# Side-chain changes in a nanobody modelled against acylphosphatase

Target, acylphosphatase from a Clostridiaceae bacterium: MVRDFFIIKGYVQGVGFRYFVSYTAKLYDLTGWIKNCDDGSVQMEAQGKKDSLEEFINKIKIGNGFCEIEDIFINEIKPVKNERNFKIIY

Starting nanobody (VHH), numbered sequentially: QVQLVESGGGSVQAGGSLRLSCAASGSISSLKYVGWFRQAPGKEREGVAALLTGDGETYYADSVKGRFTVSLDNAKNTVYLQMNSLKPEDTALYYCAAGYSLYGRINSPSGYAYWGQGTQVTVSA

Here is the predicted structure of the unmutated complex.
Amino acid sequence: MVRDFFIIKGYVQGVGFRYFVSYTAKLYDLTGWIKNCDDGSVQMEAQGKKDSLEEFINKIKIGNGFCEIEDIFINEIKPVKNERNFKIIY
Amino acid sequence: QVQLVESGGGSVQAGGSLRLSCAASGSISSLKYVGWFRQAPGKEREGVAALLTGDGETYYADSVKGRFTVSLDNAKNTVYLQMNSLKPEDTALYYCAAGYSLYGRINSPSGYAYWGQGTQVTVSA
């Protein structure tokens, strides 16, 4: 199990991006959270099998057709125990 | 073509402080993040701290949180690593690194394209 923290910059708020990411995370059996930040970026943590997480990253790079991703910064962090869902946080 | 030059390493007793500097030159406008890494003998190079050049946000390894501070002086194109409350396990060769990738793993060596030569930090008990 690996866990990554993500900072996603660009035109990524108000375009359905968090819902796209949340749906995609669930398809790859990832747990974690995603939120909009006051500076216009999106932050998230995602946890799961290493291969699933890499496939997830490749999918979200493509986007949902409505967002413009400028940068994705990824920081590996310690996994958590007993996390069972992927939530959008407000 | 980015060049990174570290300085400020040295020997210090446990509990002491050091400040490392990393001067950047060349085509620096494309840099997205800068980081400090360290490598002790017989170990893999590990991430210590990272700074996003766009907004100045910082990230630290758990082992150094609260003791180390990374900062950027845009006017001098210089990154600093302030190291306080140093421990013998902080002994390592410290590297400055920079990345320009749109998809950067900021705490992994593979996320960085440019590297300095390293500066030695030695902390005695």

All structures here are computed, and every outcome reflects a predicted interface rather than a measured affinity.

## Round 1: E57->Y

Binder E57, in CDR2, lies near the like-charged target D39. Replacing it with tyrosine leaves predicted binding about the same, and the starting design remains the parent. Y57 rests against target F5 and I7, but binder Y59 loses those same contacts, so one aromatic ring appears merely to displace another.

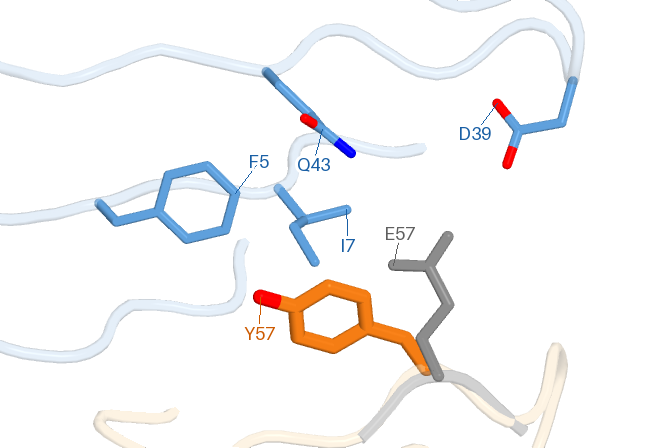
E57->Y near target F5, I7 and D39, with the old side chain gray, the new one orange and target residues blue. Throughout, dashed lines are the polar contacts of just the one model drawn; a bond that most other predictions lack is treated as absent in the text.

## Round 2: R105->Y

In CDR3, binder R105 forms salt bridges with target D4 and E54 and lies against I74. Predicted affinity is higher with tyrosine, and this variant becomes the parent. Y105 hydrogen-bonds to target D4 and packs against D4, I74 and E76, while binder E57 gains a salt bridge to target K9. The ring probably covers this partly hydrophobic patch better while retaining a polar link.

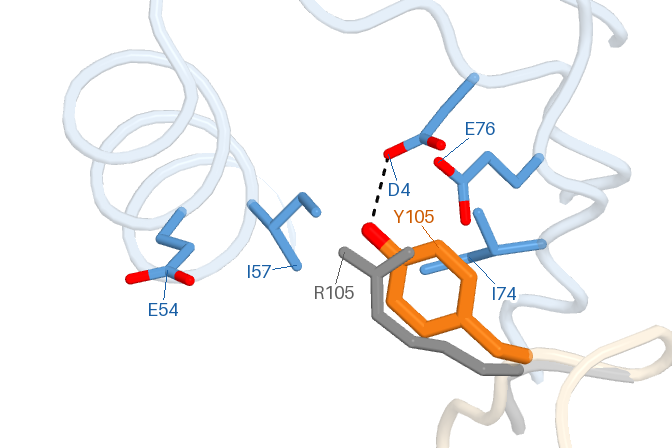
R105->Y with target D4, E54, I74 and E76.

## Round 3: L102->F

Binder L102, in CDR3, shares a backbone hydrogen bond with target I72. Phenylalanine is computed to be strongly unfavorable and is not kept. No reliable binding geometry emerges; the ring may be hard to accommodate among this parent's side chains.

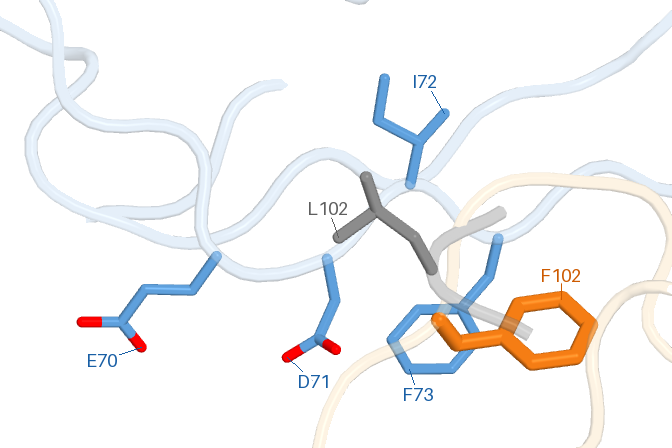
L102->F beside target D71, I72 and F73.

## Round 4: Y33->I

Binder Y33, in CDR1, leans on target F73. Predicted binding is weaker with isoleucine, so the parent stands. I33 still reaches F73, but binder E57 loses its salt bridge to target K9 and binder Y59 leaves target I7. The cost may come from these shifts in CDR2.

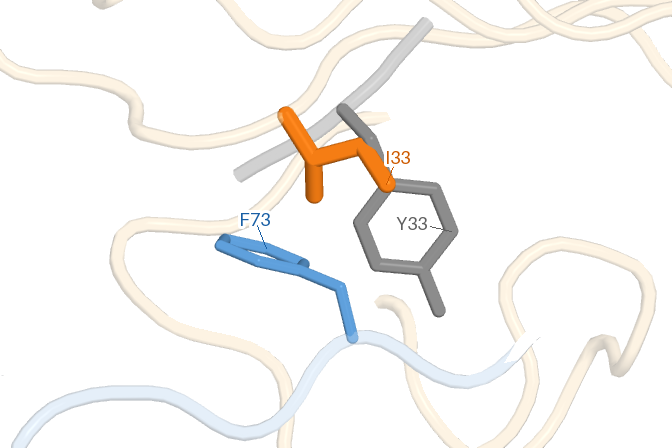
Y33->I next to target F73.

## Round 5: Y33->D, Y105->E, N107->K

Binder Y33 contacts target F73, Y105 contacts target D4, I74 and E76, and N107, in CDR3, hydrogen-bonds to target N75 and the E76 backbone. Together the changes make predicted affinity much lower and are discarded. The complex cannot be modelled with confidence. Placing carboxylates near target D71 and D4 is a plausible cause, though no single change is isolated.

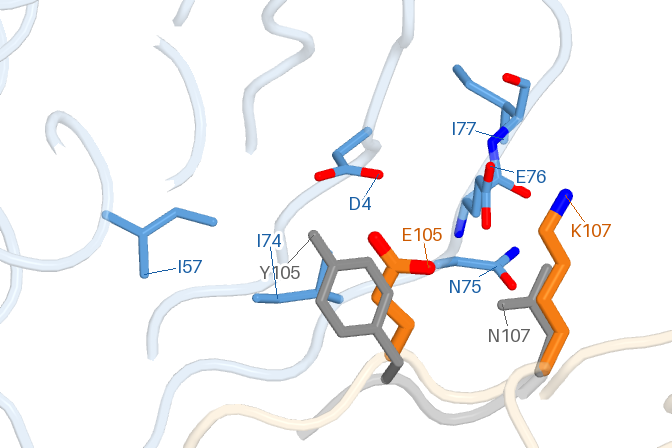
Y105->E and N107->K overlaid on the parent's pose, with target D4, I74, N75 and E76.

## Round 6: N107->I

Binder N107 both packs against and hydrogen-bonds to target N75 and E76. With isoleucine, predicted binding is far weaker, and the parent is retained. There is no dependable pose to inspect, but a hydrocarbon side chain cannot replace the amide's hydrogen bonds, and its branching may also strain the loop.

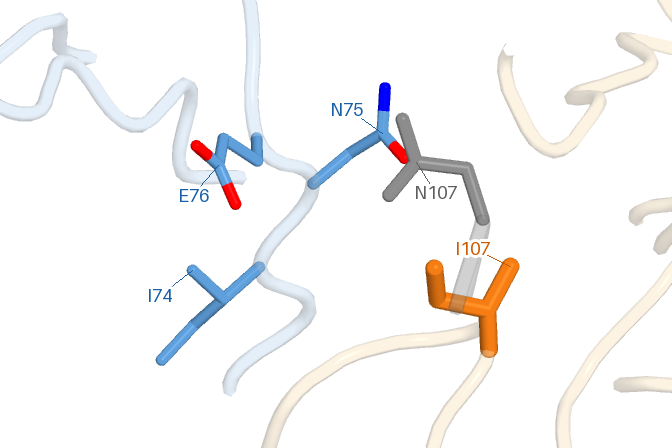
N107->I alongside target I74, N75 and E76.

## Round 7: S101->K, I106->V

In CDR3, binder S101 only grazes target D71, while I106 sits against target F73 and N75 and pairs with the I74 backbone. The combination is computed to be unfavorable and is dropped. K101 reaches target E70, and V106 keeps the backbone bond but loses both packing contacts. That loss may contribute, as may the broken salt bridge between binder E57 and target K9.

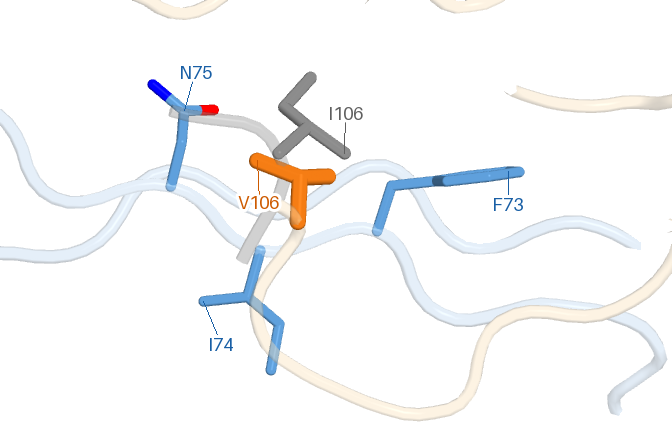
I106->V with target F73, I74 and N75.

## Round 8: Y100->R, I106->W

Binder Y100, in CDR3, has no consistent partner, whereas I106 contacts target F73, I74 and N75. Predicted binding is stronger, and both changes carry forward. R100 only brushes target D71. W106 preserves the isoleucine's contacts and adds a hydrogen bond to target N75, while binder Y33 gains one to target D71. The indole's broad surface and the arginine's charge near an acidic stretch could each help.

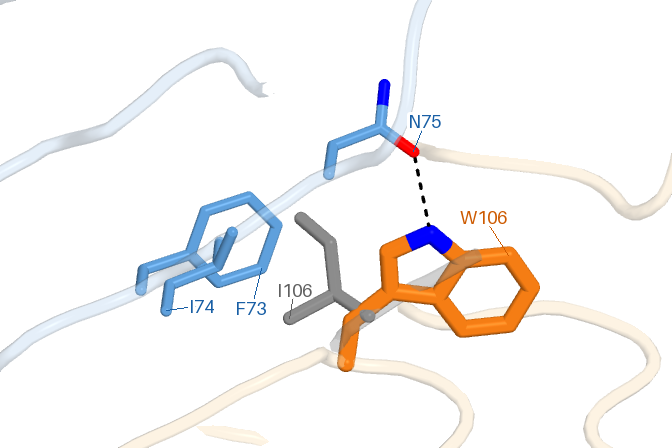
I106->W against target F73, I74 and N75.

## Round 9: W106->S

Binder W106 covers target F73 and N75 and hydrogen-bonds to N75 and the I74 backbone. Serine gives a much lower predicted affinity, so tryptophan stays. The model finds no convincing placement. Serine could still make the backbone bond, which suggests that this position also needs nonpolar bulk.

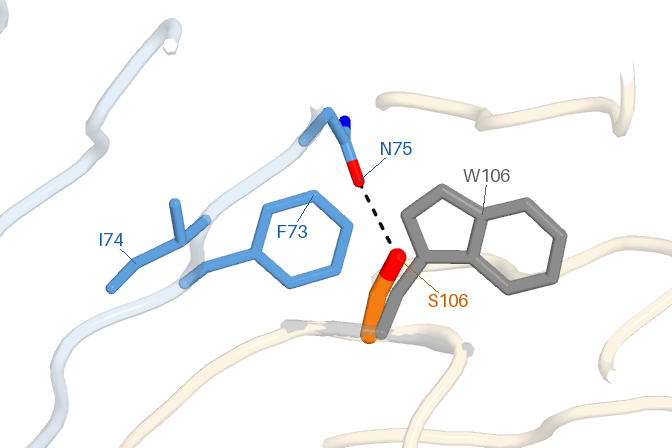
W106->S near target F73, I74 and N75.

## Round 10: Y33->R, S101->N, Y105->D

Binder Y33 engages target D71 and F73, S101 skims target E70 and D71, and Y105 spans target D4, I57 and I74. This set is computed to be highly unfavorable and is rejected. No trustworthy pose results. As in round 5, two contacting rings are removed and an acid faces target D4, but the contributions cannot be separated.

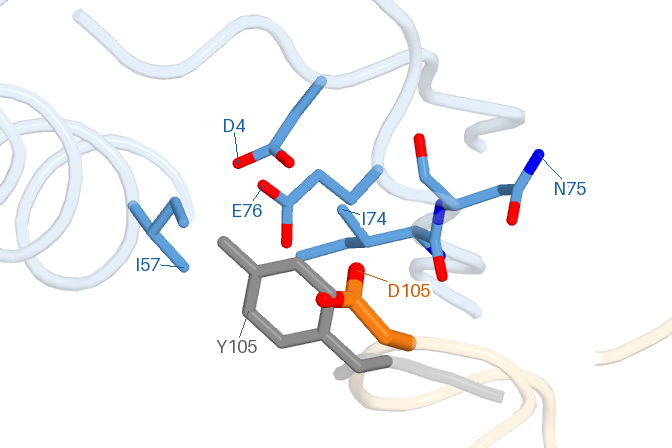
Y105->D overlaid on the parent's pose, with target D4, I57 and I74.

## Round 11: K32->P, Y103->R, G104->Y

Binder K32, in CDR1, forms a salt bridge with target D71. In CDR3, Y103 contacts target K61, I69, E70 and I72, and G104 pairs with the backbone of target I72 and I74. Predicted binding is much weaker, leaving the parent in place. The variant has no well-defined pose. Proline could distort CDR1, arginine could repel target K61, and tyrosine could crowd the backbone pairing.

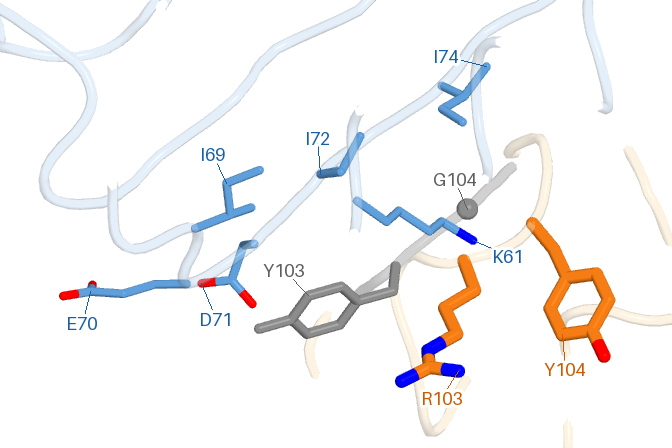
Y103->R and G104->Y with target K61, E70, I72 and I74.

## Round 12: L102->F, Y105->R, W106->I

Binder L102 hydrogen-bonds through its backbone to target D71 and I72 and touches F73. Y105 spans target D4, I57 and I74, and W106 covers target F73 and N75. Predicted affinity is lower, and none of the changes is kept. The pose shifts, with F102 retaining only the I72 bond. R105 forms a salt bridge with target D4 but misses I57, and I106 lacks the hydrogen bond to target N75. Reversing round 2 probably accounts for part of the loss.

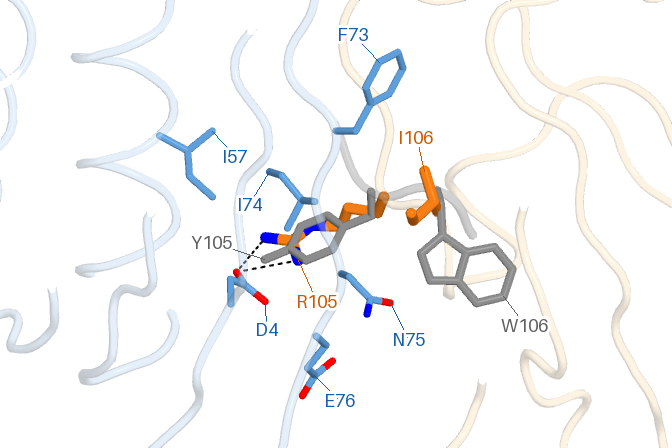
Y105->R and W106->I near target D4, I57, F73, I74 and N75.

## Round 13: S101->K, Y103->L, W106->V

Binder S101 lightly touches target E70 and D71, Y103 contacts target K61, I69, E70 and I72, and W106 rests on target F73 and N75. The trio is computed to be favorable and defines the new parent. K101 makes only glancing contacts, L103 nestles against target K61, D71 and I72, and V106 holds target F73 and the I74 backbone. Binder D55 regains a salt bridge to target K9.

K101 and V106 were unfavorable together in round 7. The difference may lie in how leucine fits between the target's helix and strand, or in the presence of binder R100.

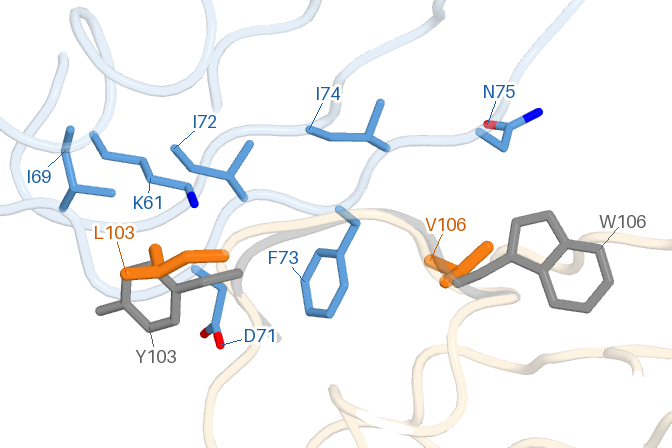
Y103->L and W106->V with target K61, D71, I72, F73 and I74.

## Round 14: G104->Y

Binder G104 makes backbone hydrogen bonds to target I72 and I74. Tyrosine alone makes predicted binding far weaker, and glycine is retained. No credible complex is obtained. The two backbones probably approach too closely to admit a large side chain, which could by itself explain round 11.

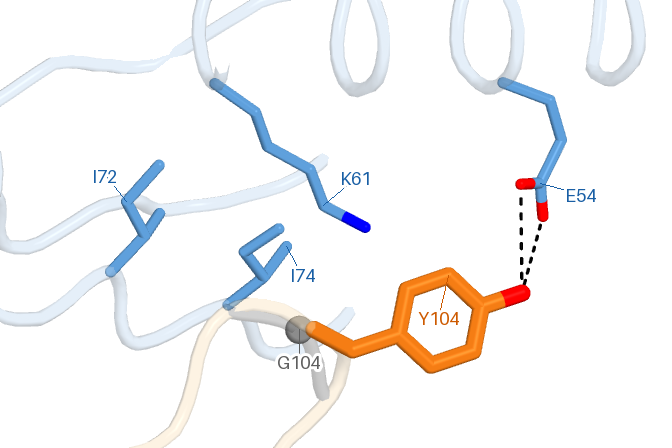
G104->Y among target K61, I72 and I74.

## Round 15: K32->S

Binder K32 is salt-bridged to target D71. With serine, predicted affinity is higher, and the variant takes over as parent. S32 only skims target D71 and F73, so the contacts do not explain the gain. An exposed salt bridge may contribute little once the cost of ordering and desolvating lysine is paid.

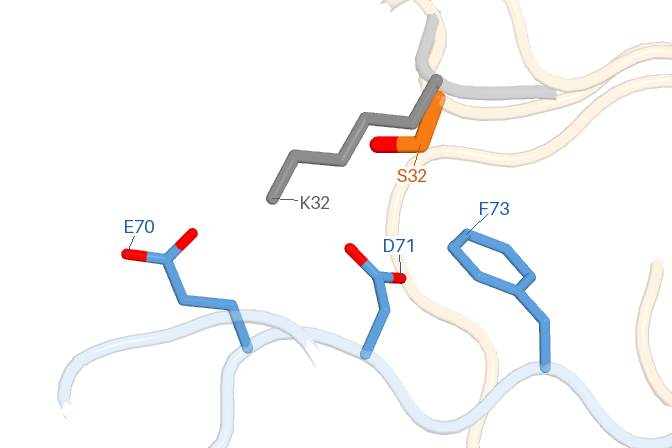
K32->S beside target E70, D71 and F73.

## Round 16: L102->F, S108->A

Binder L102 contacts target D71, I72 and F73, while S108, in CDR3, has no lasting target contact. The pair is computed to be very unfavorable and is set aside. F102 keeps the D71 bond and meets target I69 but loses I72 and F73, and binder L103 leaves target K61. The ring appears to disturb the backbone pairing, although A108, still without a partner, could affect the loop indirectly.

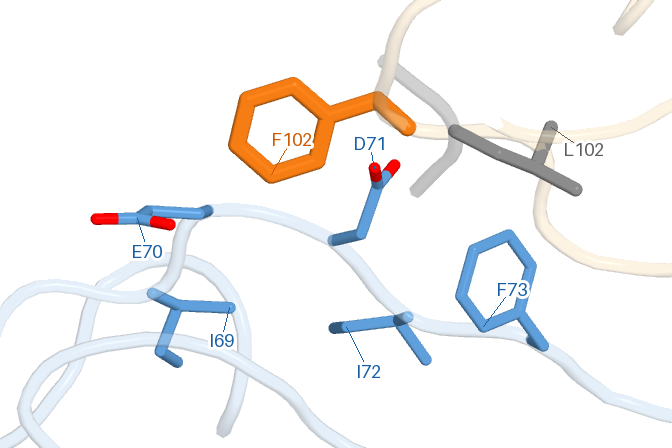
L102->F with target I69, D71, I72 and F73.

## Round 17: Y33->I, L52->I, L102->F

Binder Y33, L52 (in CDR2) and L102 all press against target F73, and L102 also hydrogen-bonds to target D71 and I72. Predicted binding is stronger, and all three changes pass into the parent. Each new residue contacts F73, and F102 keeps both backbone bonds. Binder S32 now hydrogen-bonds to target D71 and packs against F73.

I33 and F102 were each unfavorable alone in an earlier parent. A smaller residue at 33 may make room for the ring at 102, though I52 and the intervening changes could also matter.

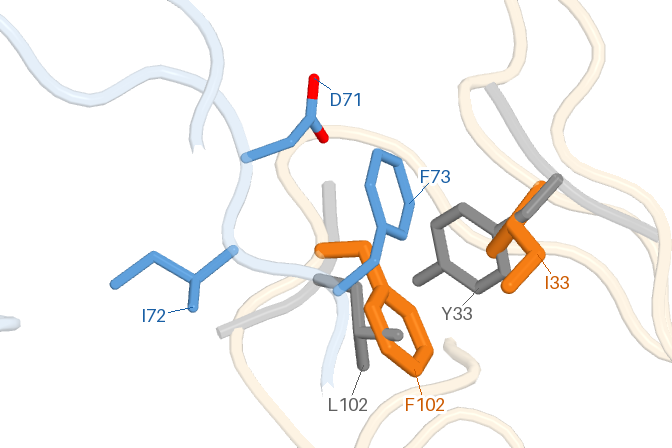
L102->F and Y33->I around target D71, I72 and F73.

## Round 18: S32->G

Binder S32 hydrogen-bonds to target D71 and lies against F73. Predicted affinity is much lower with glycine, so serine remains. G32 scarcely reaches F73, and binder F102 loses its contacts with target D71, I72 and F73, despite a new salt bridge from binder R100 to D71. Serine probably helps organize this cluster, which a flexible glycine may loosen.

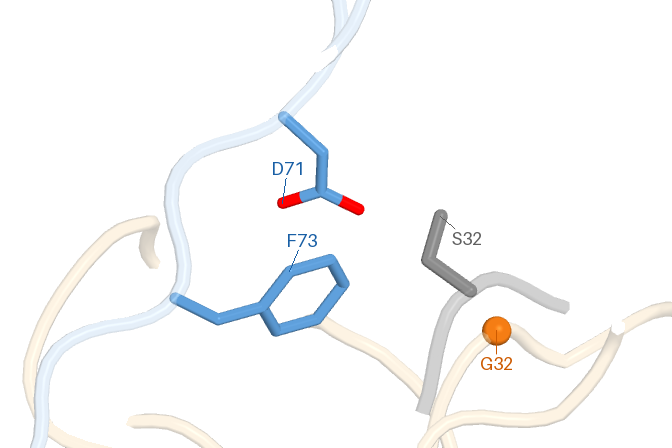
S32->G near target D71 and F73.

## What the predictions favor

The best design comes from round 17. Its interface is modelled with confidence, and its predicted binding is far stronger than that of the starting nanobody.

Final sequence: QVQLVESGGGSVQAGGSLRLSCAASGSISSLSIVGWFRQAPGKEREGVAALITGDGETYYADSVKGRFTVSLDNAKNTVYLQMNSLKPEDTALYYCAAGRKFLGYVNSPSGYAYWGQGTQVTVSA

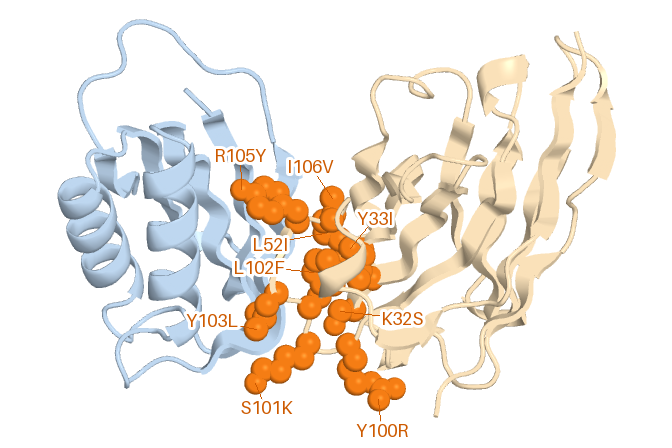
The final complex, with the target pale blue, the binder pale orange and side chains that differ from the start as orange spheres.

The predictions favor a CDR3 that pairs its backbone with the target strand from D71 to I74, through binder positions 102, 104 and 106, with glycine at 104. Target F73 is the hydrophobic center, surrounded by binder I33, I52, F102 and V106. These side chains are best chosen together, since F102 is favorable only in the variant that also carries I33 and I52. Position 106 accepts isoleucine, tryptophan or valine, depending on context.

Around this core, the models favor tyrosine over arginine at binder 105, facing target D4, I57 and I74, and serine over lysine or glycine at 32, beside target D71. Leucine at 103 fits against target K61 and I72. At the edges, binder D55 pairs with target K9 and binder Y59 rests on target N75.

The computed results argue against a bulky residue at binder 104, serine at 106 and isoleucine at 107. Acids at 105 also look unpromising, although they appear only alongside other changes.